# Reshaping a minibinder against a Clostridium protein

A tyrosine stands out at this binding site, set on a helix just after a loop glycine, with leucines and charged side chains elsewhere on the surface. It belongs to the target, a pyridoxamine 5'-phosphate oxidase N-terminal domain-containing protein from Clostridium.

Target sequence: MDTTLVLYKKQGYTIKKFAEVLSCTLGPAKTMLFQRFRTNFKNYSNLVILMSVNSKDDFYEYVNFVKTNSDELENKRVVILCTSLNVINSDRLLKKICNMLDKCIIFSEYFPSLMDELEIANKALQIKRIFKDNSNMPVDILKMKIEEFLLRHNTCTLCTAHENKVRATPIEYKYLNQAIYFISEGGEKYAHIYVNPNVSIAVYENYKDFKSLAGVQISGTAKLIERFSDEYNTVMEKRGLNIENLKNMPIYLNIIKVIPNKYEVIFSNFSKEGYNVKQVLHCFDD

Starting minibinder, 65 residues: SRTRRLLRVAIEEMIERGASEETIAASRRAAARATDEDSMQRLLAVFMDIIRRAAGAPPGYNREL

Predicted starting complex, target first:
Amino acid sequence: MDTTLVLYKKQGYTIKKFAEVLSCTLGPAKTMLFQRFRTNFKNYSNLVILMSVNSKDDFYEYVNFVKTNSDELENKRVVILCTSLNVINSDRLLKKICNMLDKCIIFSEYFPSLMDELEIANKALQIKRIFKDNSNMPVDILKMKIEEFLLRHNTCTLCTAHENKVRATPIEYKYLNQAIYFISEGGEKYAHIYVNPNVSIAVYENYKDFKSLAGVQISGTAKLIERFSDEYNTVMEKRGLNIENLKNMPIYLNIIKVIPNKYEVIFSNFSKEGYNVKQVLHCFDD
Amino acid sequence: SRTRRLLRVAIEEMIERGASEETIAASRRAAARATDEDSMQRLLAVFMDIIRRAAGAPPGYNREL
């Protein structure tokens, strides 16, 4: 669930108006007074915390809030916006908070204690852009998590198509050298691949609940590997099959190689690292 | 103008923080009489002092925060 919570203290006209506009702009969202919050972060993946600091008591209150909730905040995408009737106070708080939460803060900024409606709206749009831009996992990290998932599993659905006919084949796969290999005796999927090499592959875990989703859709191009070529022999040996025994069989085993061009994934646990649970990896972006 | 809009917001800030009716009325009259950018900027500084006083905020010279 990609829901935003806006926390603020009821201490002024501008901050109240800003909190209201933020919640509308960032919807689905809710505002909540800082003092009424009782550590219920589980319904929200995004947090915007408006920190108004006009005394040492305010400063210590915000520092203590961050200390008390740091473990749960580190699982969220956090925006910290600081203000003070004196700008010096907000600079020091912002530095302190950023040092305490450097991994989960996606944006932090000072804002003026007075803003008109246009400035409030423009700031809210800026924060919306920040969340939009910060939804993507770095390509190298995403690739590593996809590869770990594919190596942890061994069975998929291979989808092939020709004209109006679609075939979904449950089949064992081997992920090797950024390609996906299938060993099969044959079937309708071979005719599909010969004429239309575009395929889709689904690897997923059984559904339990929305907090444990794990699944990968792979778009790619399929081809048959020449029997007893170097590549064929390498793949068969990595699957524990003896090449001389394969040559003596009364039937052929074939290898279908799929070269991925796009991965589309859903992993619920990505939100624990501050990322969107849905990610896309384009293999040509490398 | 932006400064004119900020003078209006400053008065709303005074109201939110509980400034006296006399202070609010005087501030509205002063804002209505300010006609050039320099006078509006000086008045905004005065309004900020009123807001700080109404909020109970200390002067912003505390380097420890």
């Amino acid at each position: 669930m990609d829901t935003t919570l806006v926390l603020y203290k009821k201490q002024g006209y501008t901050i109240k108006k800003f909190a209201e506009v933020l919640s509308c702009t960032l919807g689905p969202a809710k505002t909540m007074l800082f003092q009424r919050f009782r550590t219920n972060f589980k319904n929200y993946s995004n947090l915007v915390i408006l920190m108004s600091v006009n005394s040492k008591d305010d400063f210590y209150e915000y520092v203590n809030f961050v200390k008390t909730n740091s473990d749960e905040l580190e699982n969220k995408r956090v925006v910290i916006l600081c203000t003070s009737l004196n700008v010096i106070n907000s600079d020091r708080l912002l530095k302190k908070i950023c040092n305490m939460l450097d991994k989960c803060i996606i944006f932090s900024e000072y804002f003026p204690s007075l803003m008109d409606e246009l400035e409030i709206a423009n700031k809210a749009l800026q924060i919306k852009r920040i969340f939009k831009d910060n939804s993507n996992m770095p390509v190298d990290i995403l690739k590593m998590k996809i590869e770990e998932f594919l190596l942890r599993h061994n069975t998929c659905t291979l989808c092939t198509a020709h004209e109006n006919k679609v075939r979904a084949t449950p089949i064992e796969y081997k992920y090797l050298n950024q390609a996906i290999y299938f060993i099969s005796e044959g079937g309708e999927k071979y005719a599909h691949i010969y004429v239309n090499p575009n395929v889709s592959i689904a690897v997923y875990e059984n559904y339990k609940d929305f907090k444990s989703l794990a699944g990968v859709q792979i778009s790619g191009t399929a081809k048959l590997i020449e029997r007893f070529s170097d590549e064929y022999n390498t793949v068969m040996e990595k699957r524990g099959l003896n090449i001389e025994n394969l040559k003596n069989m009364p039937i052929y085993l074939n290898i279908i190689k799929v070269i991925p061009n796009k991965y589309e994934v859903i992993f619920s646990n990505f939100s624990k690292e501050g990322y969107n649970v849905k990610q896309v990896l384009h293999c040509f972006d490398d | 103008s932006r400064t004119r809009r900020l003078l209006r917001v400053a008065i709303e800030e005074m109201i939110e923080r509980g400034a006296s009716e006399e202070t609010i009325a005087a501030s509205r009259r002063a804002a209505a009489r300010a006609t050039d950018e320099d006078s509006m900027q000086r008045l905004l500084a005065v309004f900020m002092d009123i807001i700080r006083r109404a909020a109970g905020a200390p002067p912003g010279y505390n380097r420890e925060l």

Every structure and change in binding described here is computed, and none is measured. Each mutant is made from the running best, initially the starting design, and compared with it. All edits are to the binder, which meets the target with its first helix, its third helix and its tail loop.

## 1. Positions 51, 64 and 65

I51→N/E64→Q/L65→A is predicted to leave the binder's hold on the target looser. In the third helix, I51 packs against target L85, which asparagine only grazes. At the tail's tip, L65 rests on target K56, F59 and N89 and hydrogen-bonds to R92 through its backbone. Alanine keeps none of this, and Q64 loses the faint contacts of E64. Reduced hydrophobic packing is a plausible cause, and the starting design stays.

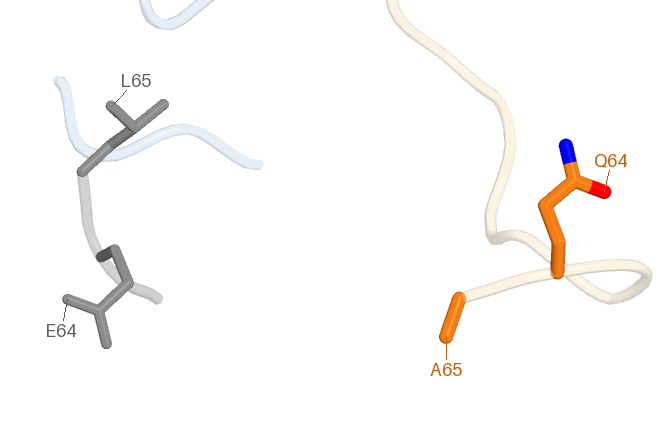
L65→A and E64→Q with the old binder laid onto the new pose, old side chains in gray and new in orange; target residues, blue in these close-ups, are too distant to appear. Each close-up shows one of several predicted models, with close polar atoms joined by dashes; the text follows the consensus of the predictions, so the two can differ.

## 2. Positions 17, 51 and 61

Once R17→M/I51→T/Y61→F is in the sequence, affinity is expected to be lower. Methionine gives up the hydrogen bond from R17 to the backbone of target Q11, and threonine hardly reaches target L85. In the tail, Y61 only brushes target N86, whereas F61 settles against V53, S55, K56 and N89. The losses seem to outweigh this new packing, and the mutant is dropped.

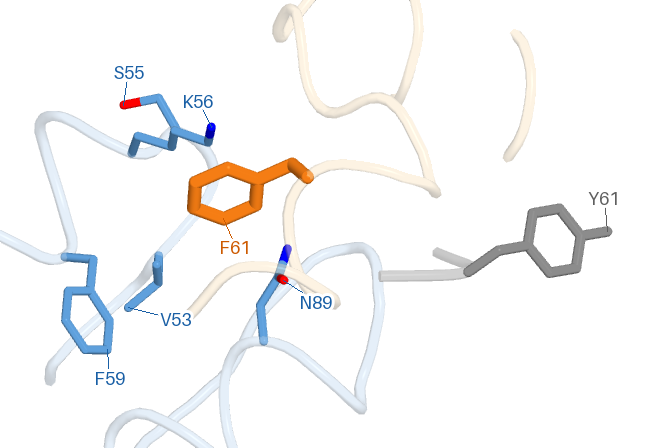
Y61→F with target V53, S55, K56, F59 and N89, the old binder laid onto the new pose.

## 3. Positions 5, 8 and 17

By the model's reckoning, the R5→E/R8→D/R17→E mutant is a far weaker binder than the running best. Of these first-helix arginines, R5 and R8 form salt bridges with target D116 and E117, and R17 bonds to the Q11 backbone. The mutant cannot be placed reliably, so its contacts are unknown. Acids facing an acidic patch would probably be repelled. The arginines stay.

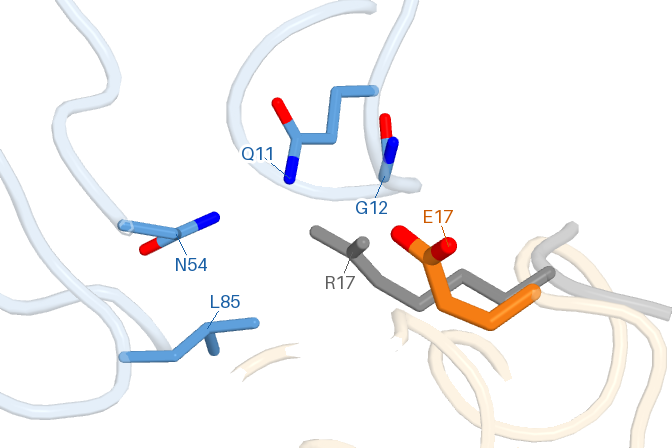
R17→E with target Q11, G12, N54 and L85.

## 4. Positions 12 and 16

Predicted affinity for the E12→I/E16→M mutant goes down. Both positions lie on the first helix, and before and after the edits, 12 packs against target Y13 and 16 against G12 and Y13. Farther off, binder L65 leaves target N89. These contacts do not clearly explain the decline, but hydrophobic side chains beside an aromatic ring are evidently no automatic gain. Neither edit is kept.

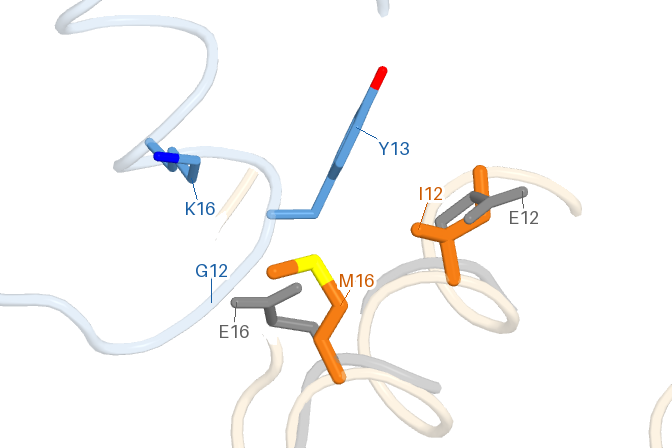
E16→M and E12→I with target G12, Y13 and K16.

## 5. Positions 12, 51 and 65

E12→M/I51→Y/L65→E leaves the modelled hold on the target about as it was. M12 lies against target Y13 as the glutamate does, Y51 trades target L85 for L114, and E65 loses the leucine's tail contacts. Binder A10 also meets L114, while binder E13 leaves it. Gains and losses may cancel, or the tail's tip may matter little. The starting design remains the running best.

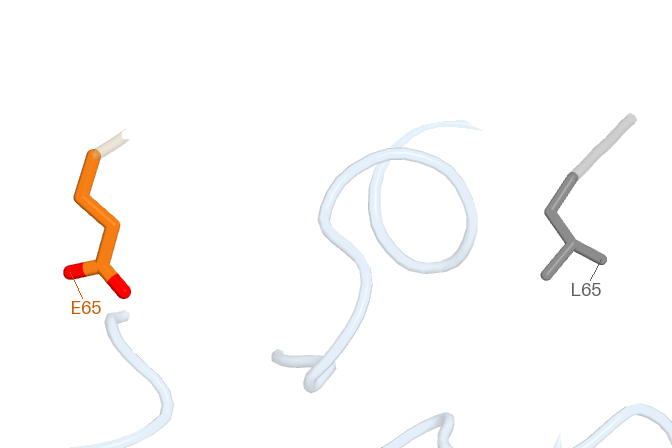
L65→E, the old binder laid onto the new pose, with no target residue near enough to draw.

## 6. Positions 58 and 61

With P58→S/Y61→F in the sequence, predicted affinity is higher. P58 has no lasting contact, but S58 forms a backbone-to-backbone hydrogen bond with target N54 and another from its backbone to N89. Unlike proline, serine has a backbone NH to donate. F61 exchanges the tyrosine's slight contact for a seat against target V53, S55, K56, F59 and N89, and binder E64 gains a salt bridge with K56.

The phenylalanine packs similarly in mutant 2, where other edits may mask a benefit. Neither edit is tested alone, and both pass into the new running best.

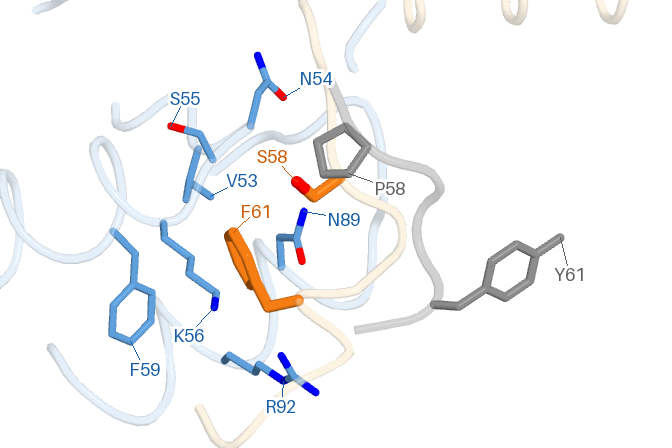
Y61→F and P58→S with target V53, N54, S55, K56, F59, N89 and R92, the old binder laid onto the new pose.

## 7. Position 56

The model rates the G56→P mutant a weaker binder than the running best. Either residue at this loop position only skims target N54, but with proline, nearby binder S58 loses its backbone bond to N54. Glycine allows backbone angles that proline forbids, so the tail may need that freedom to line up. G56 stays.

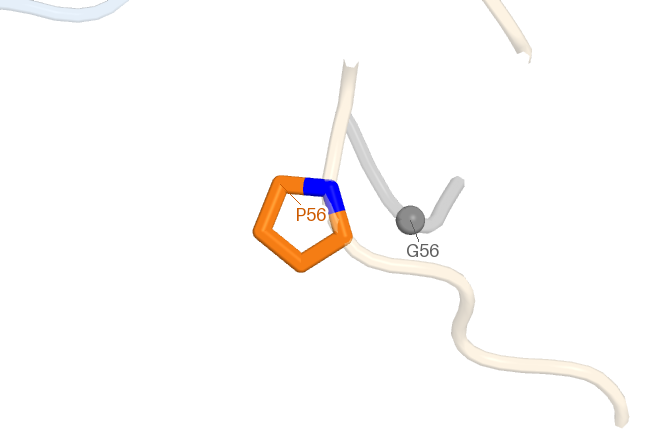
G56→P, with no target residue close enough to show.

## 8. Positions 52, 59 and 61

Predicted affinity for R52→G/P59→Q/F61→Y falls sharply. R52, on the third helix, packs against target L85 and bonds to its backbone, which glycine cannot match. Q59 reaches target N54 and S55, where proline only grazes N86, but Y61 loses the phenylalanine's whole seat. The bond from binder S58 to N54 and the salt bridge from E64 to K56 vanish too. Disturbing helix and tail together probably explains the size of the fall, and nothing is kept.

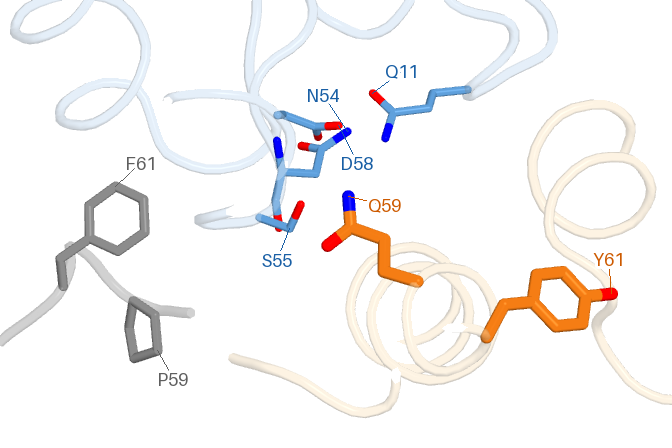
F61→Y and P59→Q with target Q11, N54, S55 and D58, the old binder laid onto the new pose.

## 9. Position 17

R17→Y is predicted to tighten the binder's hold. Like arginine, tyrosine hydrogen-bonds to the backbone of target Q11, and it also packs against Q11, G12 and L85. A ring with a polar tip seems to suit this spot, adding buried surface while still donating a bond. Binder E13 gains a bond to target T14, although binder V9 and E16 lose packing on D116 and Y13, respectively. This lone edit gives the new running best.

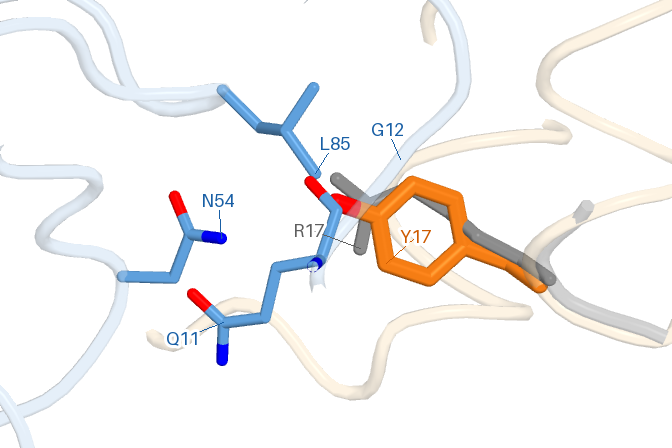
R17→Y with target Q11, G12, N54 and L85.

## 10. Position 41

Once Q41→R is in place, computed affinity is essentially unchanged. Neither side chain makes steady contact with the target from this part of the third helix, which likely explains the indifference. Small shifts elsewhere, such as binder N62 meeting target V87, bring no clear benefit. Q41 stays.

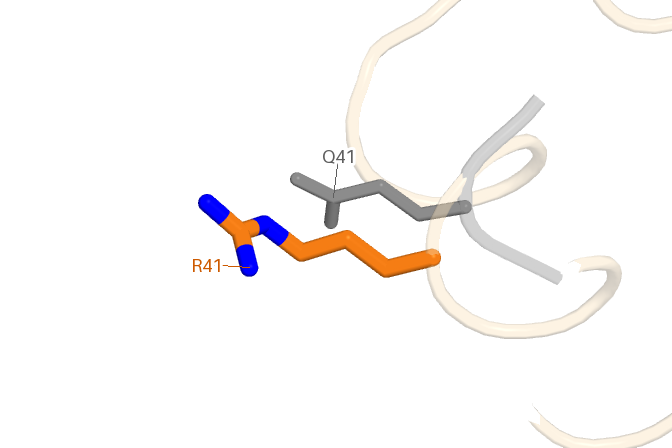
Q41→R, with no target residue within drawing range.

## 11. Positions 61 and 65

By the model's reckoning, F61→L/L65→I binds about as well as the running best. L61 keeps the phenylalanine's packing on target V53, S55 and K56 but loses N54. I65 retains the leucine's contact with target F59 and adds L93 and a backbone bond to R92. Leucine appears to be a workable hydrophobic substitute at 61, at least alongside I65. The running best is unchanged.

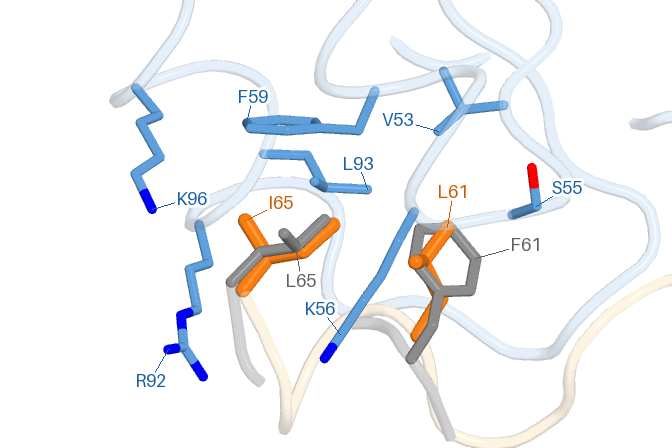
F61→L and L65→I with target V53, S55, K56, F59, R92, L93 and K96.

## 12. Positions 13, 63 and 64

Predicted affinity for E13→K/R63→Q/E64→K drops steeply. From the first helix, E13 packs against target G12, Y13 and L114 and hydrogen-bonds to the backbone of Y13 and T14 and to the T14 side chain. E64 pairs with target K56, while R63 has no stable partner. No trustworthy pose emerges for the mutant. Lysine cannot accept the glutamate's hydrogen bonds at 13 and could repel K56 at 64, so either may contribute. The edits are discarded.

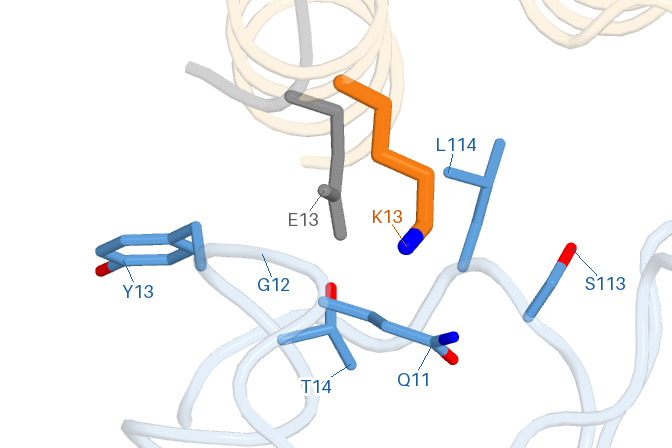
E13→K with target Q11, G12, Y13, T14, S113 and L114.

## 13. Positions 13 and 63

E13→L/R63→K leaves the predicted hold much looser. Leucine preserves the packing on target G12, Y13 and L114 but makes none of the glutamate's hydrogen bonds. K63 merely brushes target R92, a minor change from the unengaged arginine. The likely lesson is that filling the space at 13 is insufficient, because the target's backbone NH groups there need an acceptor. Neither edit is kept.

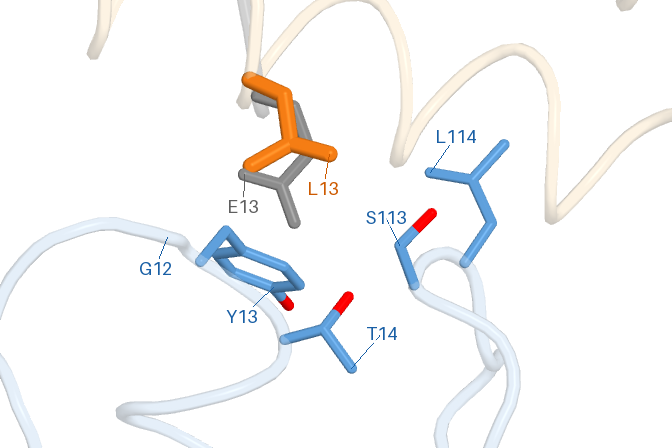
E13→L with target G12, Y13, T14, S113 and L114.

## 14. Positions 13 and 55

With E13→N/A55→R in the sequence, affinity is expected to be lower. Asparagine keeps the hydrogen bonds to target Y13 and T14 but loses the packing on G12. On the third helix, R55 packs against target L85, which alanine hardly reaches, and forms a salt bridge with target D58. The retained bonds may explain a milder loss than in mutant 13, with a short, neutral amide still a poorer fit than glutamate. R55's own effect is unresolved, and the running best stands.

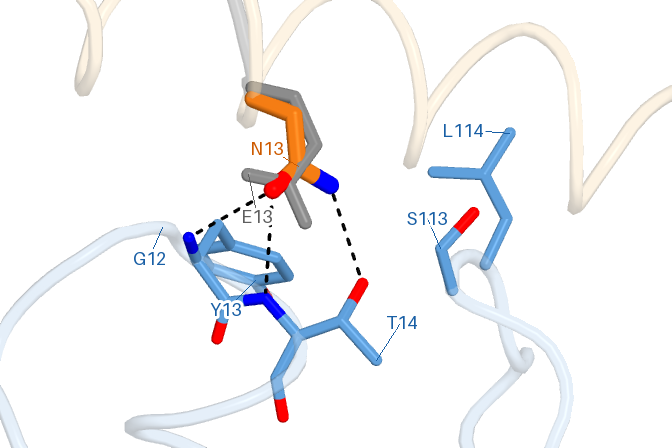
E13→N with target G12, Y13, T14, S113 and L114.

## 15. Positions 5, 58 and 62

The model judges R5→K/S58→D/N62→D a stronger binder than the running best. K5 still packs against target D116, though without the arginine's salt bridge. D58 keeps the serine's backbone bonds to target N54 and N86 and adds packing on S55. Where N62 only skims the target's loop, D62 packs against I88 and bonds to the N89 backbone, and binder F61 now reaches I88 too. A better seated tail is the probable reason, though no edit is isolated. All three enter the new running best.

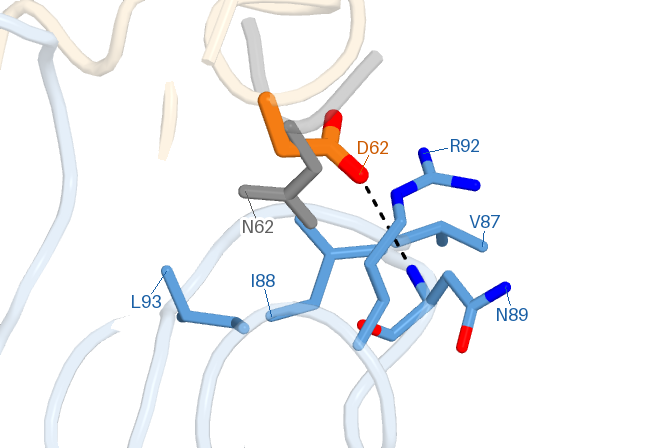
N62→D with target V87, I88, N89, R92 and L93.

## 16. Positions 10, 13 and 61

Predicted affinity for A10→Q/E13→R/F61→L goes far down. Q10 packs against target L114, which alanine only grazes, but R13 swaps all the glutamate's contacts for a hydrogen bond to target S113. Along the first helix, binder K5, L6 and E12 lose packing on target D116, M115 and Y13, respectively. L61 keeps most of the phenylalanine's contacts and is tolerated in mutant 11, so suspicion falls mainly on R13, perhaps with Q10. The mutant is dropped.

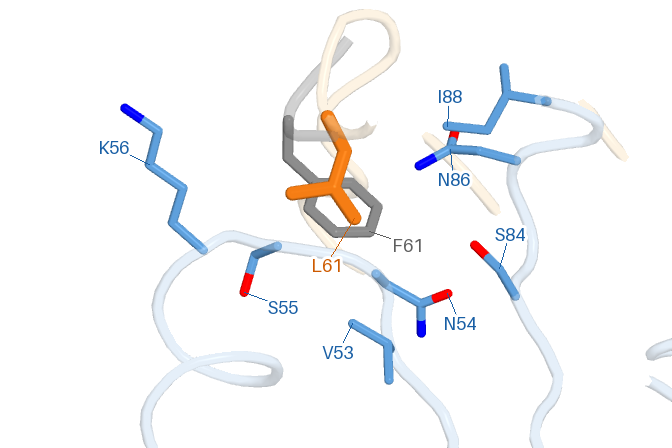
F61→L with target V53, N54, S55, K56, S84, N86 and I88.

## The resulting design

The overall best is mutant 15, which differs from the start by R5→K/R17→Y/P58→D/Y61→F/N62→D. It is predicted to bind far better than the starting design, with a confidently modelled interface.

Final sequence: SRTRKLLRVAIEEMIEYGASEETIAASRRAAARATDEDSMQRLLAVFMDIIRRAAGADPGFDREL

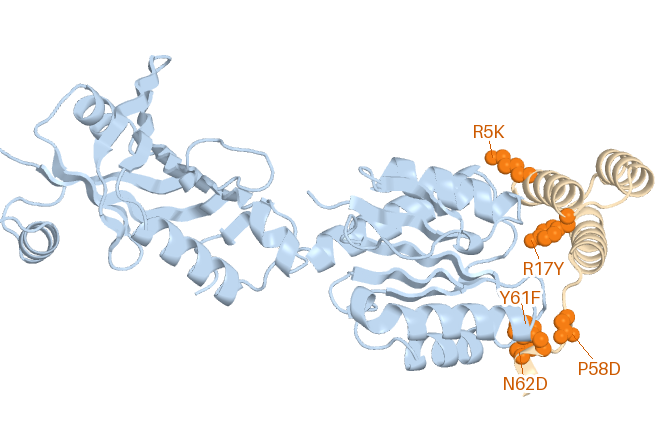
The whole final complex, target pale blue and binder pale orange, with side chains that differ from the start as orange spheres.

## What this target wants

On the first helix, the predictions favor glutamate at 13, accepting hydrogen bonds from target Y13 and T14. Every mutant that replaces it fares worse, though each carries other edits too. Tyrosine at 17 has the most direct support, covering target Q11, G12 and L85. Binder L6 and V9 supply hydrophobic packing around target L114, and E12 and E16 lie against Y13. Basic residues near the helix's start suit the target's acidic D116, E117 and E119.

On the third helix, the favored design keeps M48 against target L114, with I51 and R52 against L85. In the tail, the predictions favor glycine at 56, a residue at 58 whose backbone can bond to target N54, and a hydrophobic side chain such as phenylalanine at 61 against V53 to K56. Acidic residues fit at 62, by the target's N89 backbone, and at 64, opposite K56.

The predictions argue against basic or purely hydrophobic residues at 13, proline at 56, and making 12 and 16 hydrophobic together. With less certainty about the individual edits, they also disfavor acids at 5, 8 and 17, small polar residues at 51, glycine at 52 and tyrosine at 61.